A nanobody against a VOC family protein

The target was a protein of the vicinal oxygen chelate (VOC) family from unclassified Methanomassiliicoccales. Its site consisted mainly of strands and loops and offered both nonpolar and charged side chains.

Target sequence: MDKVRAFDIPVDDMERAKNFYRSVFGWKIIPVPGSGGDFHAANTAPVDENGEVMIPGAINGGFYKRGTHGLEGTFLEIEVESVDECLKRVVSEGGEIIRPKNPILDIAFFSVVRDSEGNVLGLWENIEG

Starting nanobody: QVQLVESGGGSVQAGGSLRLSCAASGTKSKIAIFGWFRQAPGKEREGVAALLKRSGDTYYADSVKGRFTVSLDNAKNTVYLQMNSLKPEDTALYYCAALAITRRPDGTTQYYVYWGQGTQVTVSA

The predicted pose of the binder on its target:
């Protein structure tokens, strides 16, 4: 069973968004190394001394600049074993590929799809180490 | 938890060089990306350089390309920033950052960004 791993929130003004989410929800919002400053991680899931998530069901997310690759809204990322195989099933079941498989740095493959209902989803495949 | 300890900051004259070090320690976290950021007084923290641990690929801010080089000593789990041809504009507090791999009990992969305390670099005209 593939699982929701993250959320992605679009922003127009990164500093304004950081102030809002820090003040309202107490989130840690941190620029991601290697992203050129355009993507920030939302560390909402605390980790223990071993670096493992302490709270079951807690999900980290990210903030992206609205309009990046044509993306405008909040969407979920689904962790999949294979983006290539998942995209075949997406198309077979009435979905649409919005952004084909592409690498995220050297840590993952990513793709953006639209489901049968018109909702945007991200697909995330970890690159094994 | 990942701990990042920077060293090597100091004062130099313009045209000079410095090498920053960032030693990473932590019991079970795997680091996927090392990064260097800097923050000048009154400015936002900005990315300077990054090194992708798996591929060895490096990234640099336009303002430092050709002058700064990031490298990794895998055996010591230590990332370096070689800063050459320093300018007064490079004066800032320099931070090491790491994107570490973490996991939830259900096996889903998560990432967490850790920061060092910072080391001061001052470049006089």
């Amino acid at each position: 069973m593939d699982k929701v791993r993250a959320f992605d929130i679009p922003v127009d003004d990164m500093e304004r968004a950081k102030n809002f989410y820090r003040s309202v929800f107490g989130w840690k919002i941190i620029p991601v190394p290697g992203s050129g400053g355009d993507f920030h991680a939302a560390n909402t899931a605390p980790v223990d001394e071993n670096g493992e998530v302490m709270i079951p069901g807690a999900i980290n997310g990210g903030f992206y600049k609205r309009g990046t690759h044509g993306l405008e809204g909040t969407f979920l990322e689904i962790e999949v074993e294979s983006v290539d195989e998942c995209l075949k099933r997406v198309v077979s079941e009435g979905g649409e590929i919005i952004r084909p498989k592409n690498p995220i740095l050297d840590i993952a493959f990513f793709s953006v799809v639209r489901d049968s209902e018109g909702n945007v989803l991200g697909l995330w495949e970890n690159i094994e180490g | 938890q990942v701990q990042l300890v920077e060293s090597g900051g100091g004062s130099v004259q313009a045209g000079g060089s410095l090498r920053l070090s960032c030693a990473a320690s932590g019991t079970k976290s795997k680091i996927a990306i090392f990064g260097w950021f800097r923050q000048a007084p009154g400015k936002e923290r900005e990315g300077v350089a990054a090194l992708l641990k798996r591929s060895g690929d490096t990234y640099y801010a336009d303002s430092v390309k050709g002058r700064f080089t990031v490298s990794l000593d895998n055996a010591k789990n230590t990332v370096y920033l070689q800063m050459n041809s320093l300018k007064p504009e490079d004066t800032a507090l320099y931070y090491c950052a790491a994107l570490a791999i973490t996991r939830r009990p259900d096996g889903t992969t998560q990432y967490y960004v850790y920061w060092g305390q910072g080391t001061q670099v001052t470049v006089s005209a």

Every structure and outcome here was computed, and none was measured in a laboratory. Numbering is sequential along each chain and follows no antibody scheme.

At the start, the binder's third hypervariable loop, CDR3, reached from target Ile30 and Pro33 to target Arg5, Glu79 and Asn126, while CDR2 lay against target Leu105 and Asp106. Each trial made replacements in the best design so far, the incumbent, and was judged against it.

In the first trial, Y112K presumably made the binder inferior to the incumbent in binding. This CDR3 tyrosine had rested on target Asn43 and Val47, and a flexible, charged lysine may have been a poor substitute for its ring. The variant could not be placed reliably.

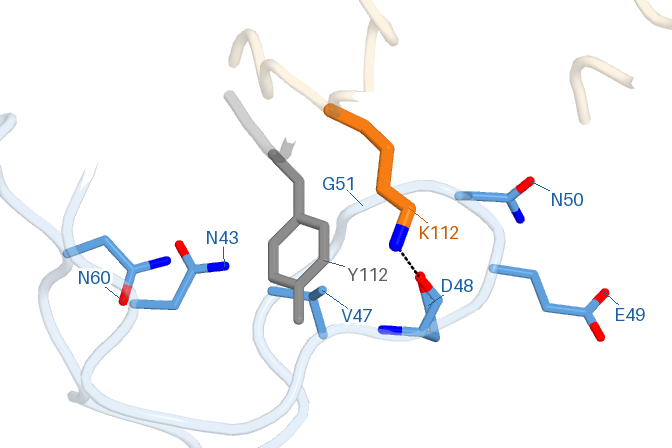
Y112K near target Asn43 and Val47, with the old side chain gray, the new one orange and target residues blue. The close-ups each come from a single predicted structure, whose polar contacts are dashed; the text goes by what most predictions agree on, which may be fewer bonds.

Together, S29A and L52V likely made a far looser binder, with no dependable pose. Ser29 in CDR1 had only grazed target Asn50 and Gly51, while Leu52 in CDR2 had leaned on target Leu105 and Asp106. Valine may have fallen short of that loop, but neither replacement was tested alone.

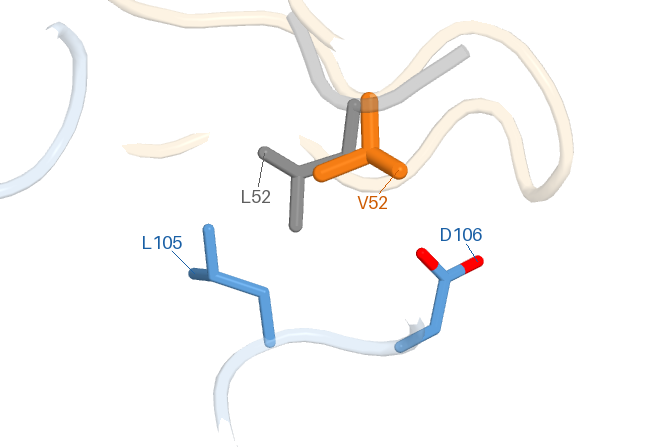
L52V beside target Leu105 and Asp106.

With R103E and V113K in CDR3, the complex was predicted to form far less readily. Arg103 had shared a backbone hydrogen bond with target Val53, and Val113 had sat against target Ile30 and Pro33. No clear pose emerged. A charge on that nonpolar patch was a plausible cause, though the charge reversal at binder position 103 could also have mattered.

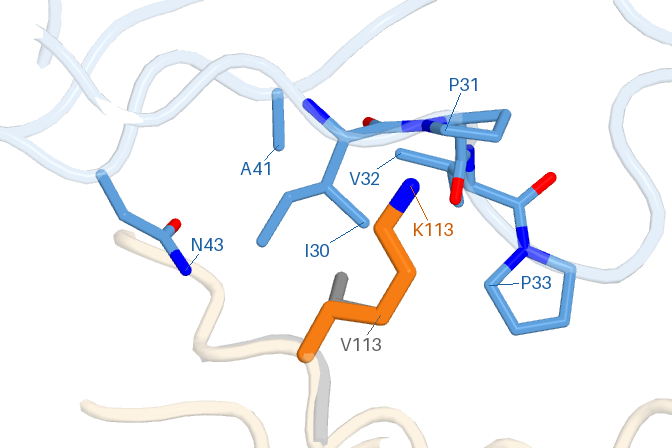
V113K laid onto the earlier pose, near target Ile30, Pro33 and Asn43.

R103M presumably left binding on par with the incumbent, which was retained. Methionine lost the backbone bond and only skimmed target Glu52 and Val53, while binder Tyr111 gained contact with target Arg5. The positive charge at binder position 103 thus seemed dispensable.

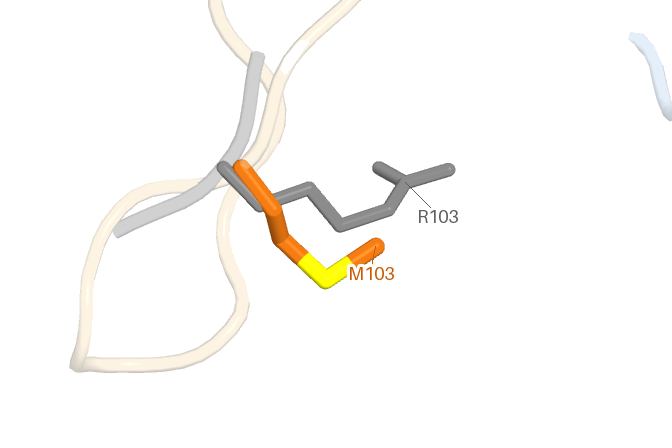
R103M, with no target residue near enough to be drawn.

L99F likely made the binder looser. Leu99 in CDR3 had made only glancing contact with target Ile107. The larger ring may have been hard to fit into the loop as it then stood, but the pose was too uncertain to tell.

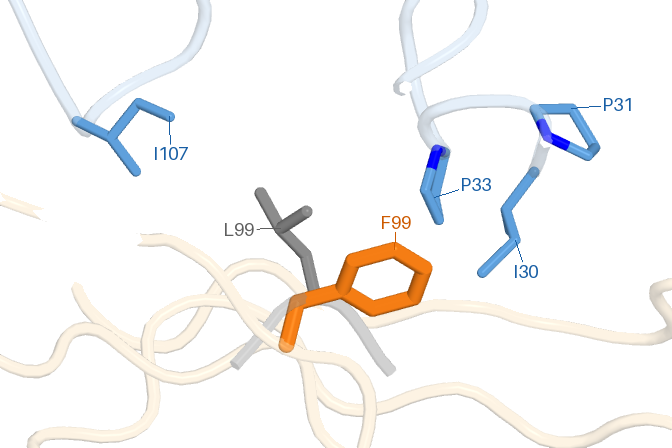
L99F near target Ile30, Pro31, Pro33 and Ile107.

When L99F was paired with Y111N, the complex was predicted to form more readily, and this variant became the incumbent. Phe99 now lay along the nonpolar target stretch from Ile30 to Pro33. Tyr111 had touched target Ile107 and Trp124 and hydrogen-bonded to target Asn126, whereas Asn111 bonded to target Arg5 and, through its backbone, to target Asn60. In the framework, Glu44 gained a salt bridge to target Arg22, and Gln1 let go of target Glu49. Since L99F alone had hurt, the gain appeared to depend on the asparagine.

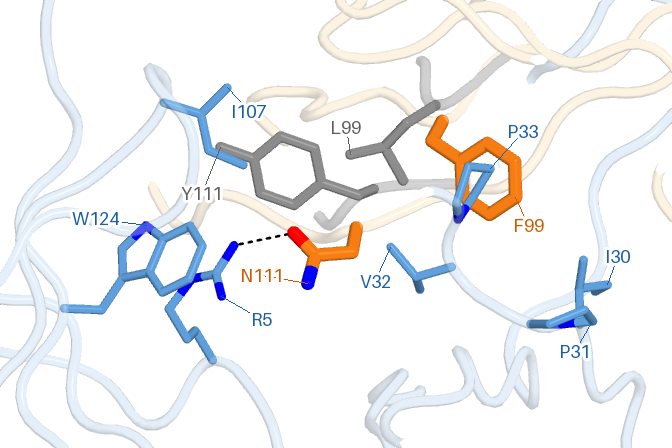
L99F and Y111N among target Arg5, Ile30 to Pro33, Ile107 and Trp124.

R104F with T109Y presumably made the binder far inferior to the new incumbent and left its placement unresolved. Within CDR3, Arg104 had hydrogen-bonded to the backbone of target Ala58, and Thr109 to target Arg5, Glu79 and Asn126. Bulky rings probably could not reproduce this polar network, although their separate effects were unknown.

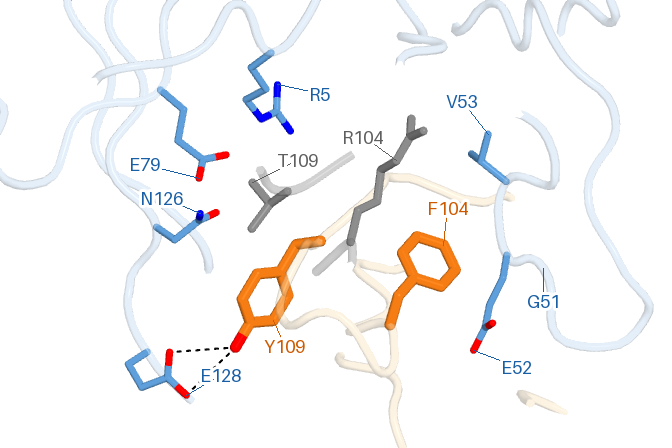
R104F and T109Y near target Arg5, Val53, Glu79 and Asn126.

F99N likely gave a far looser binder, for which no settled pose was found. It exchanged the ring covering target Ile30 to Pro33 for a small amide, probably too polar for that surface.

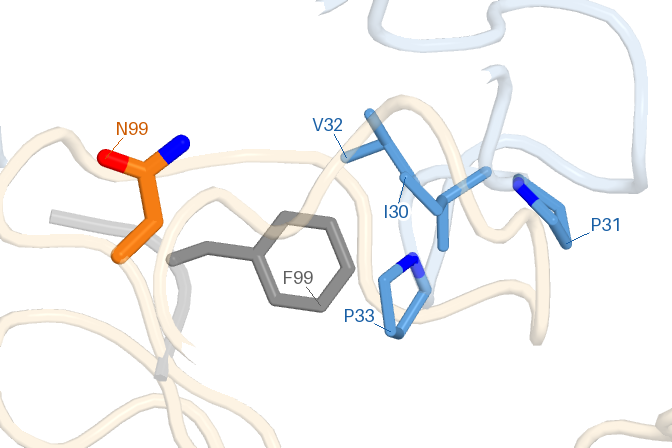
F99N laid onto the earlier pose, beside target Ile30 to Pro33.

After N111S, the complex was expected to form less readily. Serine kept both the hydrogen bond to target Arg5 and the backbone bond to target Asn60, so the contacts did not explain the decline.

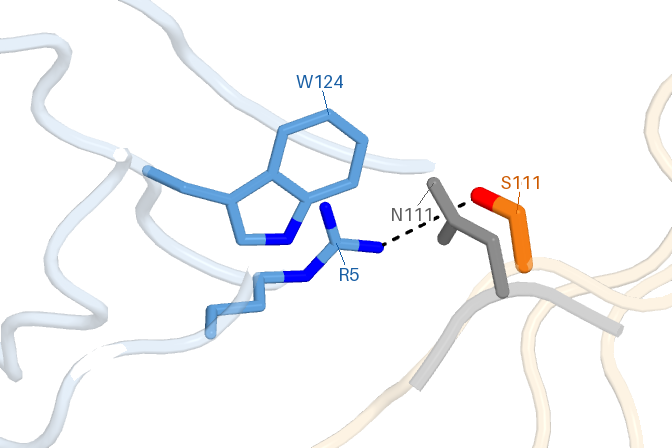
N111S with target Arg5 and Trp124.

K30H presumably made the binder far inferior in binding. Lys30 in CDR1 had brushed target Asp106, Ile107, Ile127 and Gly129, while histidine held no consistent contact. Binder Phe37 and Phe99 also parted from target Ile30, and binder Ile101 from target Ile107. These distant losses may have outweighed new contacts with target Pro33 and Leu105.

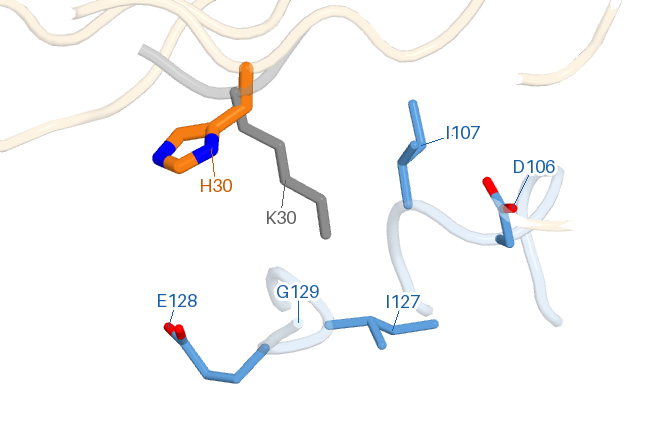
K30H near target Asp106, Ile107 and Ile127 to Gly129.

K30R with Y112S likely loosened binding. Arg30 hydrogen-bonded to the backbone of target Ile127 and touched target Gly129. Ser112, however, gave up the tyrosine's contacts with target Val47 and Val53 and scarcely reached target Asn60. Loss of the ring would agree with the Y112K result, but the arginine's share could not be separated.

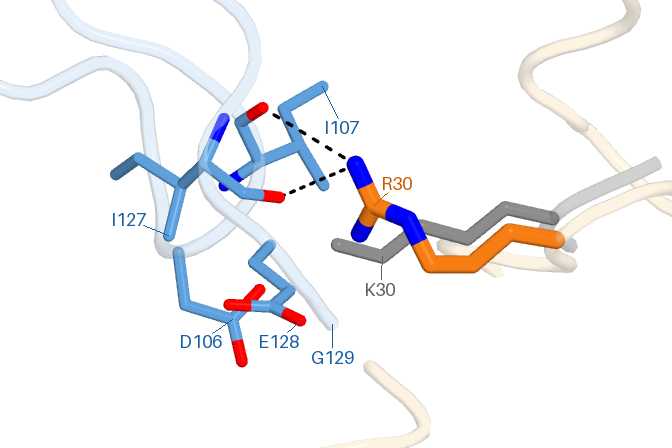
K30R near target Asp106, Ile107 and Ile127 to Gly129.

With the reversion F99L, the complex was predicted to form about as readily, and the incumbent kept Phe99. Of the ring's partners, leucine retained only target Pro33. The pose shifted, breaking the salt bridge to target Arg22 but bringing binder Ile33 onto target Ile107 and binder Phe37 onto target Pro33. Alongside Asn111, either hydrophobic residue apparently served, which again pointed to Y111N as the source of the earlier gain.

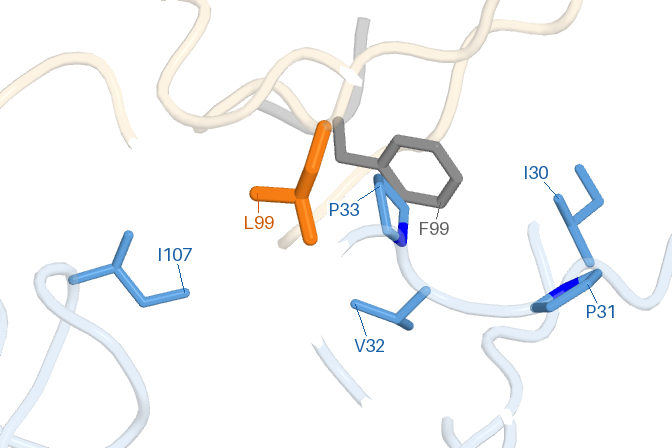
F99L beside target Ile30 to Pro33 and Ile107.

I33E presumably made binding far inferior, and no trustworthy pose remained. This CDR1 isoleucine had nestled against target Pro33 and Leu105, where a carboxylate would probably lose water without finding a compensating partner.

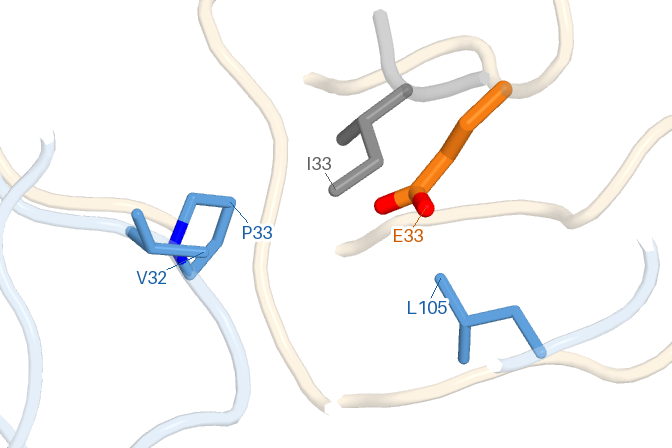
I33E beside target Val32, Pro33 and Leu105.

F99S with N111W likely produced a far looser binder, whose position was uncertain. Serine removed the hydrophobic cover from target Ile30 to Pro33, and tryptophan put bulk where asparagine had bonded to target Arg5. Either could have been responsible.

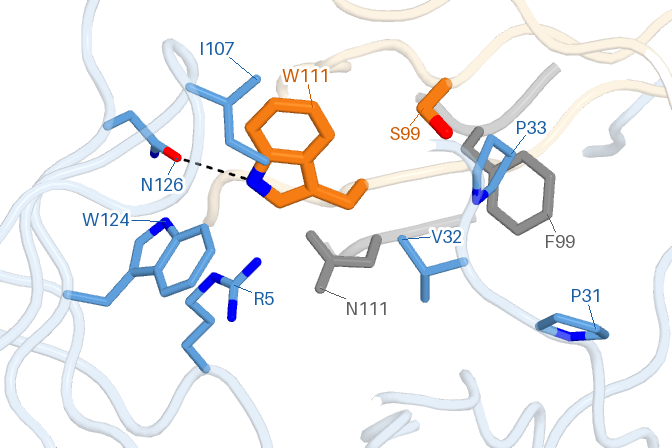
F99S and N111W near target Arg5, Pro33, Ile107 and Trp124.

With G107P, the complex was expected to form far less readily, and its geometry was unclear. Gly107 in CDR3 had hardly met target Glu79, so lost contact explained little. Proline's restricted backbone may have distorted the loop leading to binder Thr109.

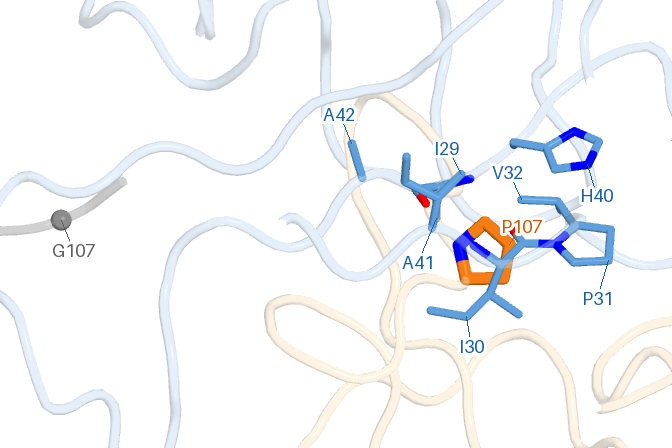
G107P laid onto the earlier pose, with target Ile29 to Val32 and His40 to Ala42.

L52Y presumably made the binder superior in binding, and it was carried forward. Leu52 had by then only a faint contact with target Leu105. Tyrosine rested on both target Leu105 and Pro33 and hydrogen-bonded to the latter's backbone, suggesting that a long ring with a polar tip could bridge these loops. Binder Gln3 and Tyr112 gained bonds to the backbones of target Glu49 and Ala45, respectively, although some packing against target Ile107 and Glu79 was lost.

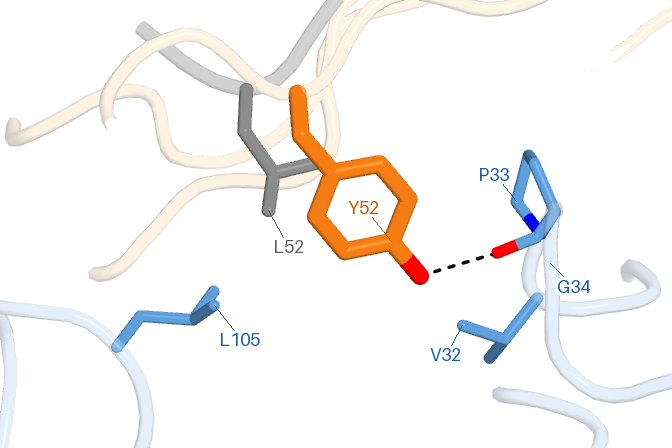
L52Y beside target Val32, Pro33, Gly34 and Leu105.

The reversion N111Y likely made the binder far looser than this incumbent. Tyrosine regained target Ile107 and Trp124 and kept the backbone bond to target Asn60, but neither it nor binder Thr109 now hydrogen-bonded to target Arg5. The added packing apparently did not repay the disturbance to that polar network.

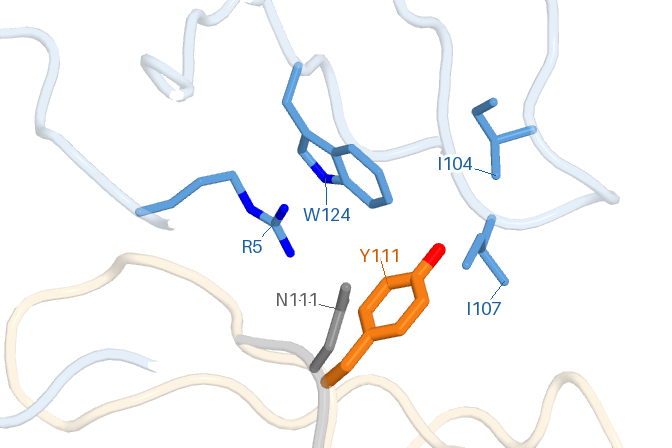
N111Y among target Arg5, Ile104, Ile107 and Trp124.

The best design overall carried L52Y, L99F and Y111N. It was predicted to bind far better than the start, with a confidently modelled interface.

Final nanobody: QVQLVESGGGSVQAGGSLRLSCAASGTKSKIAIFGWFRQAPGKEREGVAALYKRSGDTYYADSVKGRFTVSLDNAKNTVYLQMNSLKPEDTALYYCAAFAITRRPDGTTQNYVYWGQGTQVTVSA

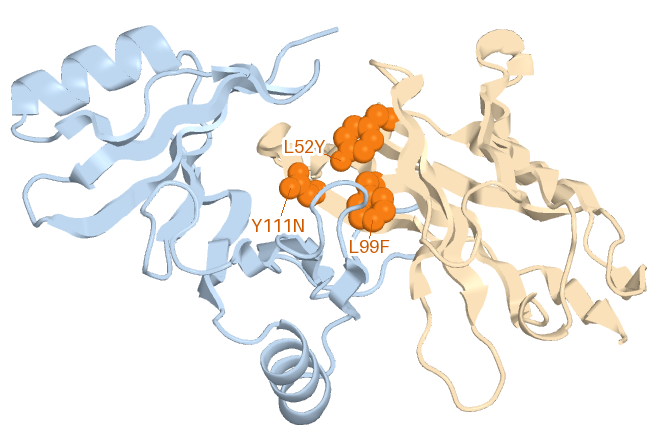
The final complex, with the target pale blue, the binder pale orange and the side chains from L52Y, L99F and Y111N as orange spheres.

The predictions favored a binder that met the target's polar cluster of Arg5, Glu79 and Asn126 with compact hydrogen-bonding side chains. Binder Thr109 reached across that cluster, and at binder position 111 asparagine was preferred to serine and strongly preferred to tyrosine. The target stretch from Ile30 to Pro33 called for hydrophobic partners: binder Ile33, phenylalanine or leucine at 99 when Asn111 was present, and probably Val113. Tyrosine was favored at binder position 52, spanning target Pro33 and Leu105, and at 112, against target Val47. Binder Lys30 and Gly107 were best kept despite their modest contacts when tested, whereas position 103 tolerated methionine. The predictions disfavored charged or small polar groups on the nonpolar patch, large rings in the polar cluster, and proline in place of the CDR3 glycine.